Designing a minibinder against a bacterial MarR-family transcriptional regulator

Target sequence: MTVVLYSTILYSMEVEEIKTYGGFLISQIKQLQGRAFEKMLKESGIDAFNGAQGRILYVLWERESLTISEIGHLTSLAKTTLTGMLDRMEESGLVERTADKKNRRQVIISITDKARRYKEEYDSVSERMNELFYKGFKKEEVDVFEDMLRHIIGNLEE

Starting binder sequence: SDERLDQAMELFADRLEEFAEENGEELGLSEEQIFSFARIVFQSAIDAVRAGGEEEELQEIYEDLALFLPGVATFEEFLATAKKAAQ

The predicted pose of the binder on its target:
Amino acid sequence: MTVVLYSTILYSMEVEEIKTYGGFLISQIKQLQGRAFEKMLKESGIDAFNGAQGRILYVLWERESLTISEIGHLTSLAKTTLTGMLDRMEESGLVERTADKKNRRQVIISITDKARRYKEEYDSVSERMNELFYKGFKKEEVDVFEDMLRHIIGNLEE
Amino acid sequence: SDERLDQAMELFADRLEEFAEENGEELGLSEEQIFSFARIVFQSAIDAVRAGGEEEELQEIYEDLALFLPGVATFEEFLATAKKAAQ
């Protein structure tokens, strides 16, 4: 698996004469952004959840409840990763599980009052991260960059 | 700390050098870029452990190492190293 992906992404010899670093750079950005965000959470006094759990809370704060499948789609987290994280978040009192009244085979994940209290602080941290991420860019440059990222996402989802 | 990260990086230094020698030119990556990437990923793992992250979170971090630097470390080695470096 890894060797095939590596060869396809980095050794795209069928795309001759062009060496690109986008995938490598995106991976570096992902790692560095995650580390900076963890630091900002700690600086803001948020010790109730880590950055990865915050990604899940983020989609839940904007919605009252979601199925596990919907959370996986919105966060792009693998199901095995997501279920383990939700178990720990439930143990910590951040989320609750209930049966879906409309589809009893579905489990509904709902945000708790404990987690809801962090929304404003989390939004402040998210704003700080955005300012760091785009430091030195003009609005127009950000718009173009994000459009290109959406295009790439579209290519990868097919 | 930097000292803990340096100790972690030393465990894989020979493998990183070998990877860079065998693959660097074809990938368009210098040895410095390969080491820098590995440092970033290992530091991310250490930070995640300190923030209460478990195996699932570390697997997401490790996937980038496995993708771009295959063969440098197994997940078991990566996890054990990050936990030791985190305390």

All structures and binding outcomes described here come from computation rather than measurement.

1. Phenylalanine in place of Leu27 and glutamine in place of Glu56 are predicted to weaken binding greatly relative to the parent sequence, meaning the best binder so far. No reliable bound pose emerges. The binder's Glu56, on helix 3, forms a salt bridge with target Arg88 that neutral glutamine cannot, although extra bulk at position 27 in helix 1 may also matter. Neither substitution is kept.

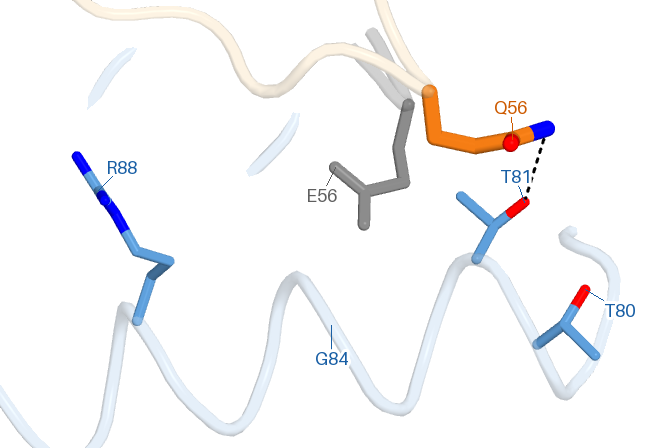
Glutamine in place of Glu56 near target Thr81, Gly84 and Arg88, with the old side chain gray, the new one orange and target residues blue. Here and below, any dashes link polar atoms that lie close in one sampled model; some don't hold up in repeat predictions, and the text doesn't count them.

2. With glutamate in place of Ala51 and lysine in place of Ala66, predicted binding is far weaker, and the design is dropped. Its pose is uncertain. Ala51, on binder helix 2, grazes target Glu38, so an acid there might be repelled; Ala66 has no lasting contact.

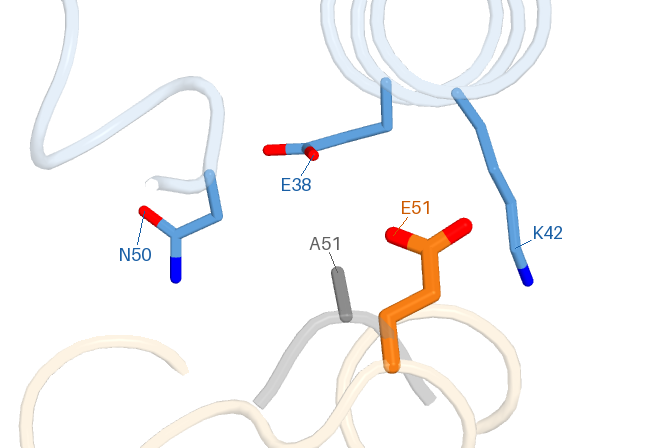
Glutamate in place of Ala51, with target Glu38, Lys42 and Asn50.

3. Isoleucine in place of Gly53 and proline in place of Glu60 are predicted to weaken binding sharply, so the parent sequence stands. The binder cannot be placed with confidence. Proline removes Glu60's salt bridge to target Arg55 and probably distorts helix 3, though the loop substitution at 53 could contribute.

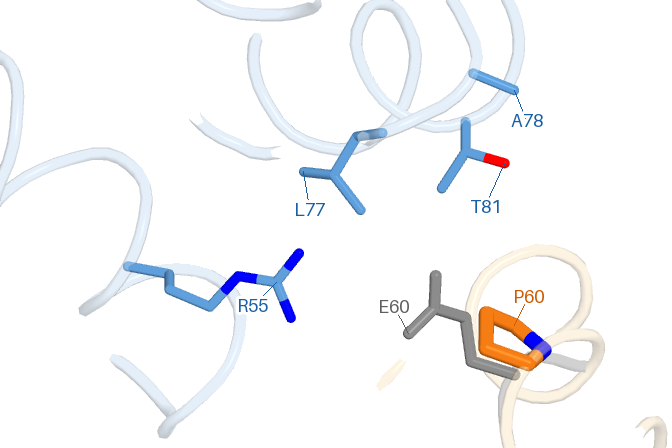
Proline in place of Glu60, with target Arg55, Leu77 and Thr81.

4. Methionine in place of Leu27, with glycine in place of Ala48, is predicted to strengthen binding, and this design becomes the parent sequence. Met27 only brushes target Lys19 and Tyr21, while position 48 makes no stable contact. Elsewhere, binder Glu57 gains contact with target Met85 and binder Glu25 loses a backbone hydrogen bond. These shifts do not clearly explain the gain.

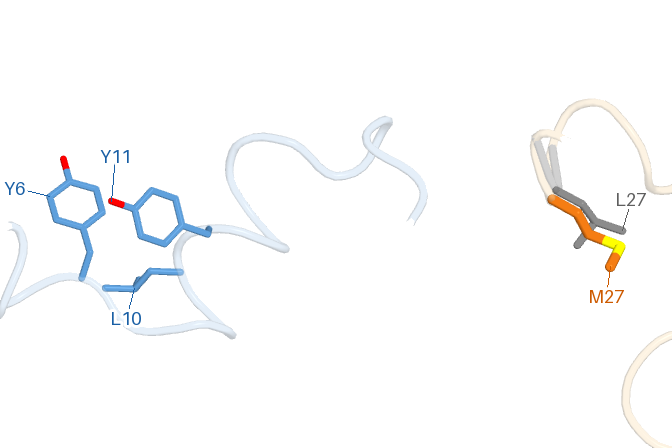
Methionine in place of Leu27, with target Tyr6, Leu10 and Tyr11.

5. Tyrosine in place of Ser44 and glutamine in place of Asp47 bring a large predicted loss of binding and are discarded. No dependable pose remains. In the parent sequence, these helix 2 residues respectively hydrogen-bond to target Gln31 and pair with target Arg35. Tyrosine may be too large for serine's space, and glutamine lacks the charge.

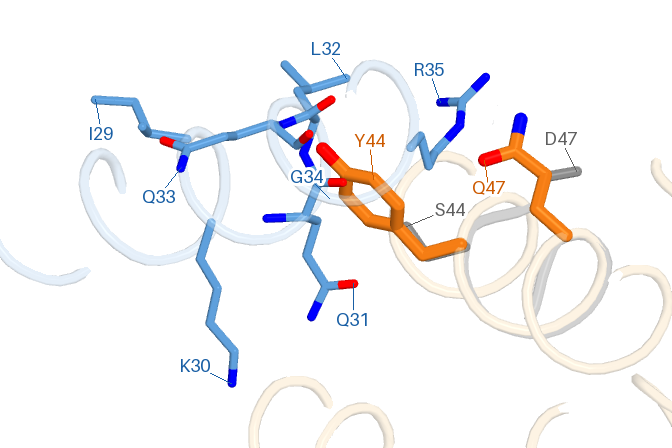
Tyrosine in place of Ser44 and glutamine in place of Asp47, overlaid on the earlier pose near target Gln31 and Arg35.

6. Serine in place of Phe37 and aspartate in place of Glu54 are predicted to weaken binding severely and are not retained. The model finds no convincing complex. Phe37, on helix 2, covers target Phe24, Ser27 and Gln28, a surface that small, polar serine would probably leave bare. Shortening loop residue 54, which rests against target Arg88, may also cost something.

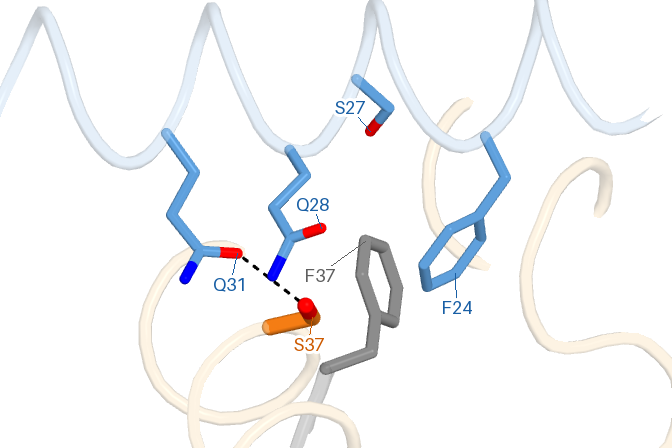
Serine in place of Phe37, with target Phe24, Ser27 and Gln28.

7. Methionine in place of Ile40 and aspartate in place of Glu56 leave predicted binding about level, and the parent sequence stays. Met40, on helix 2, preserves the packing against target Gln31 and Leu32 and adds Gln28. The shorter Asp56 no longer reaches target Gly84 but still pairs with Arg88. Both appear to fill the old roles.

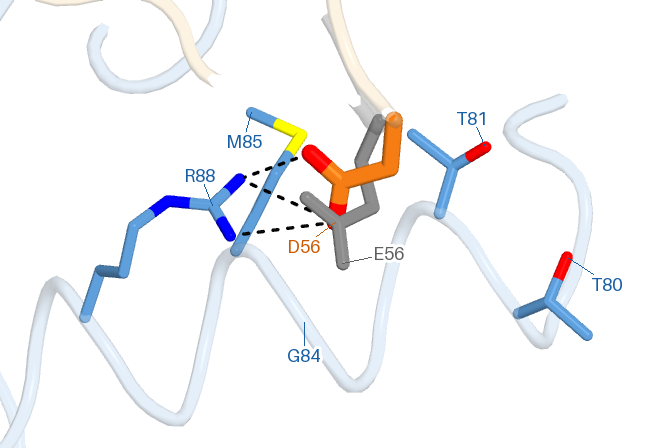
Aspartate in place of Glu56, with target Thr81, Gly84 and Arg88.

8. Tyrosine in place of Gly53, together with aspartate in place of Glu56, is predicted to strengthen binding, and both carry forward. Where glycine merely skims target Asn50, the tyrosine lies against target Glu38, Asn50 and Ala52, hydrogen-bonding to Glu38 and the Ala52 backbone. Its ring and hydroxyl seem suited to this partly polar patch. Asp56 behaves as in design 7, so tyrosine is the likelier contributor, though it is not tested alone.

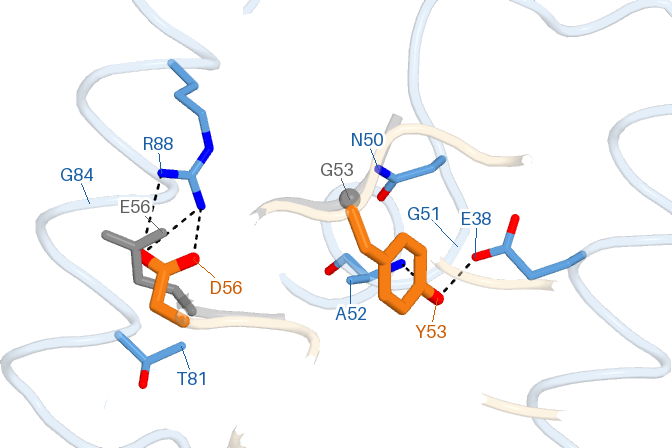
Tyrosine in place of Gly53 and aspartate in place of Glu56, with target Glu38, Asn50, Ala52 and Arg88.

9. Proline in place of Ser44, isoleucine in place of Glu57 and tyrosine in place of Phe68 are predicted to weaken binding drastically, and all are dropped. The pose becomes unreliable. Proline removes the hydroxyl that bonds to target Gln31 and may kink helix 2, while isoleucine cannot pair with target Arg88. The effect of Tyr68 cannot be separated from these.

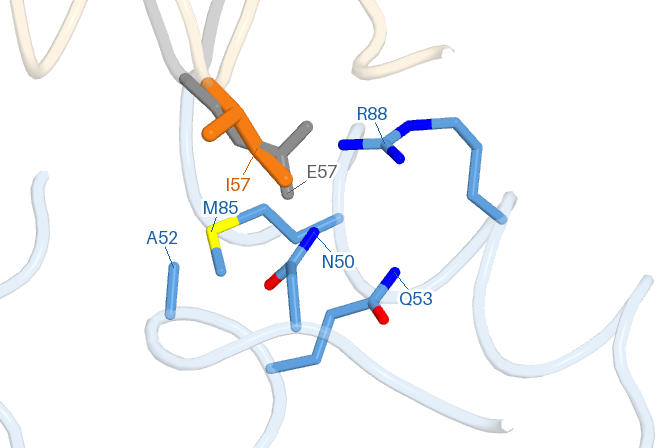
Isoleucine in place of Glu57, with target Ala52, Met85 and Arg88.

10. Given lysine in place of Glu26 and serine in place of Asp56, the binder is predicted to bind more weakly, so the parent sequence remains. Lys26 trades a backbone hydrogen bond to target Lys19 for contact with Tyr11. Ser56 still touches target Thr81, but positions 56 and 57 both lose their salt bridges to Arg88. Binder Glu54 picks one up, apparently without making good the losses.

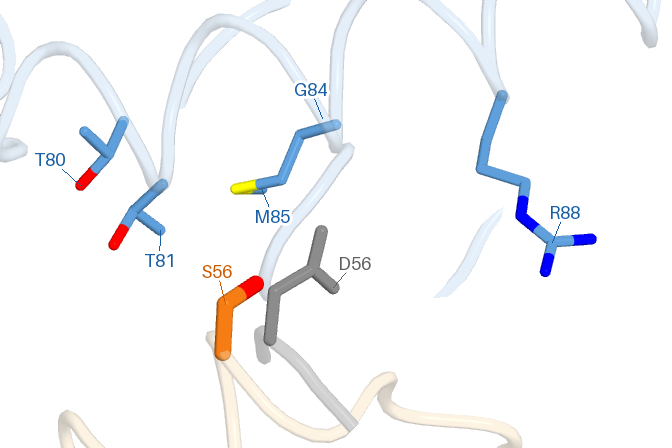
Serine in place of Asp56, with target Thr81 and Arg88.

11. Valine in place of Ala8 and lysine in place of Ser36 make little difference to predicted binding and are left behind. Val8, on helix 1, stays clear of the target, and Lys36, on helix 2, only grazes target Gln28. Both positions seem peripheral.

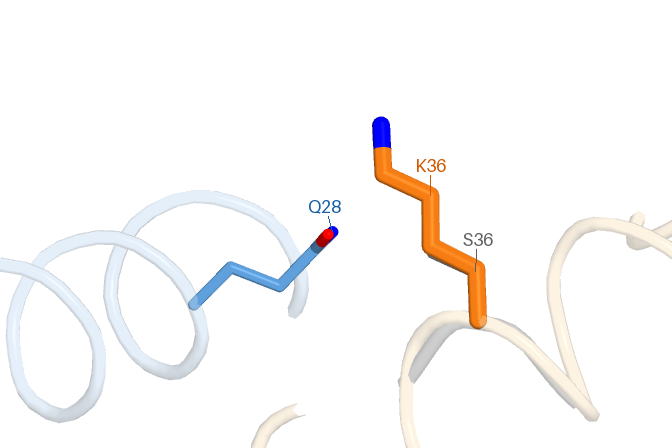
Lysine in place of Ser36, with target Gln28.

12. Aspartate in place of Glu26, phenylalanine in place of Leu29 and glutamate in place of Tyr53 are predicted to weaken binding markedly and are rejected. Phe29 keeps leucine's contacts with target Tyr21 and Phe24, but Asp26 loses the bond to target Lys19. Glu53 gives up tyrosine's packing and hydrogen bonds and sets a negative charge beside target Glu38, where repulsion is likely.

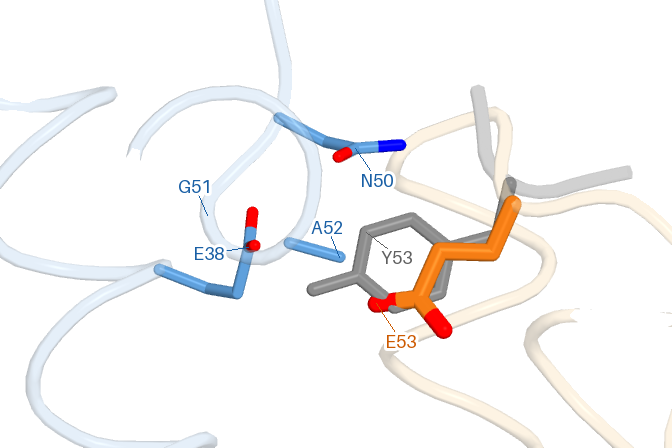
Glutamate in place of Tyr53, with target Glu38, Asn50 and Ala52.

13. With asparagine in place of Ala51, serine in place of Glu54 and leucine in place of Asp64, predicted binding falls steeply, and the parent sequence holds. No trustworthy pose is found. Asp64, on helix 3, hydrogen-bonds to target Ser27 and Gln31 and pairs with Lys30, none of which a leucine side chain can do. The other substitutions may share responsibility.

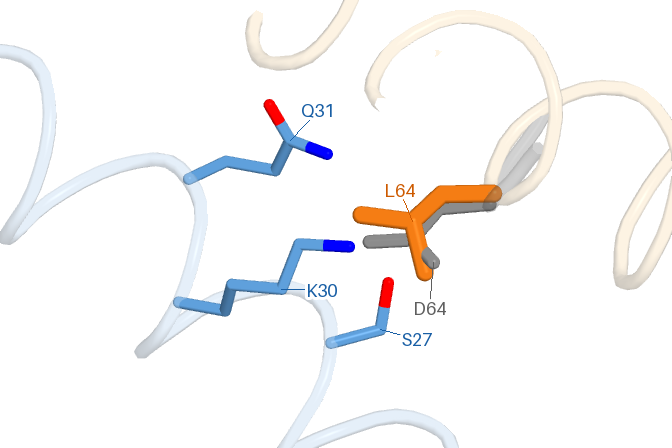
Leucine in place of Asp64, overlaid on the earlier pose near target Ser27, Lys30 and Gln31.

14. Arginine in place of Glu26 and aspartate in place of Glu57 are predicted to weaken binding and are not kept. Arg26 loses the backbone hydrogen bond to target Lys19. Asp57 retains the salt bridge to target Arg88 but no longer reaches Met85, suggesting that length may matter here as well as charge.

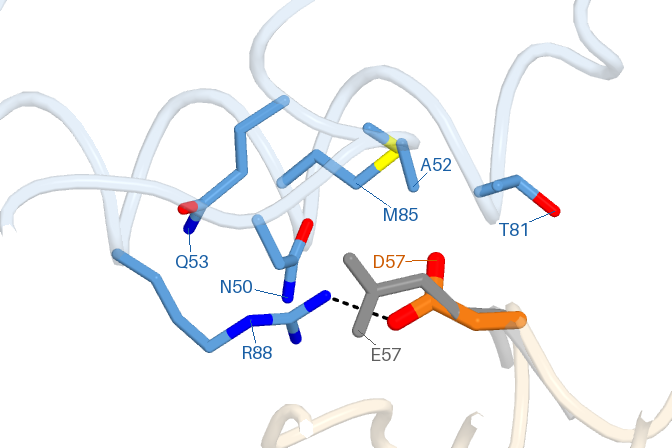
Aspartate in place of Glu57, with target Met85 and Arg88.

15. Glutamate in place of Tyr53 and glutamine in place of Leu67 make predicted binding much weaker, and the design is set aside. Position 67 has no consistent contact before or after, while Glu53 again sits close to target Glu38. With design 12, this points to losing the tyrosine, gaining the acid, or both as the probable cause.

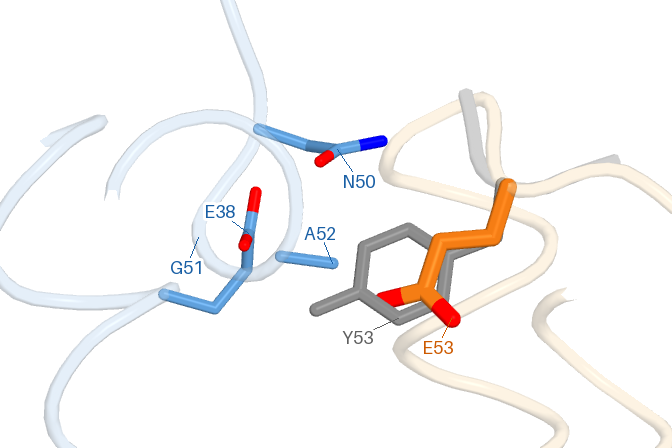
Glutamate in place of Tyr53, with target Glu38, Asn50, Gly51 and Ala52.

16. Proline in place of Glu25, alanine in place of Gln43 and tryptophan in place of Phe68 are predicted to strengthen binding, giving a new parent sequence. Trp68, on helix 3, keeps the aromatic packing against target Gly23 and Phe24 and adds a hydrogen bond to Ser27, presumably through its ring NH. Ala43 still contacts target Arg35, and Pro25 makes no stable contact. Binder Glu60 exchanges its contacts with target Thr81 for a salt bridge to Arg55. No substitution can be credited alone.

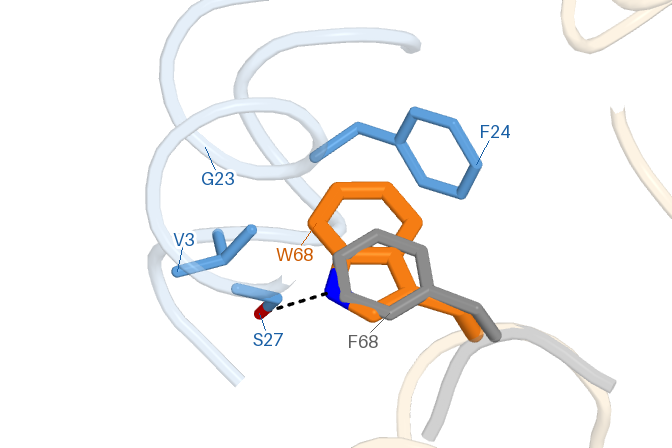
Tryptophan in place of Phe68, with target Gly23, Phe24 and Ser27.

17. Lysine in place of Met27 and tyrosine in place of Leu67 leave predicted binding essentially unchanged, so the parent sequence is retained. Lys27 only skims target Tyr21, and Tyr67 has no lasting contact. Binder Asp64 loses its hydrogen bond to target Ser27 without evident cost.

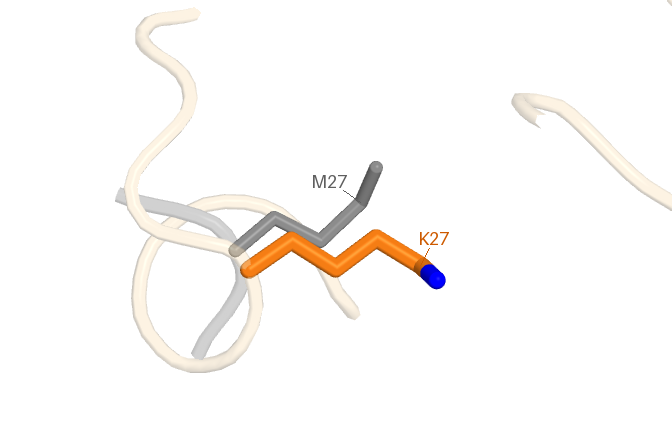
Lysine in place of Met27, with no target residue near enough to draw.

Design 16 is the best overall, with a confidently modelled interface and far stronger predicted binding than the start. It carries Pro25, Met27, Ala43, Gly48, Tyr53, Asp56 and Trp68.

Final binder sequence: SDERLDQAMELFADRLEEFAEENGPEMGLSEEQIFSFARIVFASAIDGVRAGYEEDELQEIYEDLALWLPGVATFEEFLATAKKAAQ

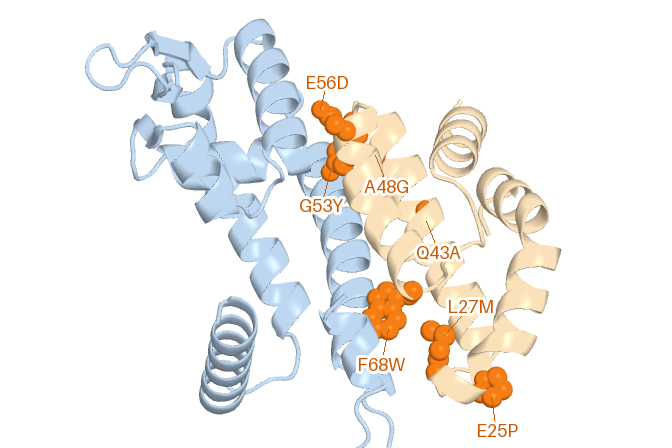
The final complex, with the target pale blue, the binder pale orange and side chains that differ from the start as orange spheres.

The predictions favor nonpolar cover for target Phe24 and its neighbors, supplied by binder Leu29, Phe37 and Trp68, with isoleucine or methionine at 40 against target Leu32. They favor small, polar Ser44 beside target Gln31, and Tyr53 in the patch formed by target Glu38, Asn50 and Ala52. Binder acids meet the target's basic residues: Asp47 with Arg35, Glu60 with Arg55, Asp64 with Lys30, and positions 56 and 57 with Arg88. Either acid appears to serve at 56, while glutamate looks preferable at 57, and at 26 near target Lys19.

The predictions disfavor neutralizing the acids that form these salt bridges, placing an acid near target Glu38, shrinking Phe37, enlarging Ser44, or putting proline at 44 or 60. Because every design combines substitutions, these preferences remain inferences, best supported at position 53.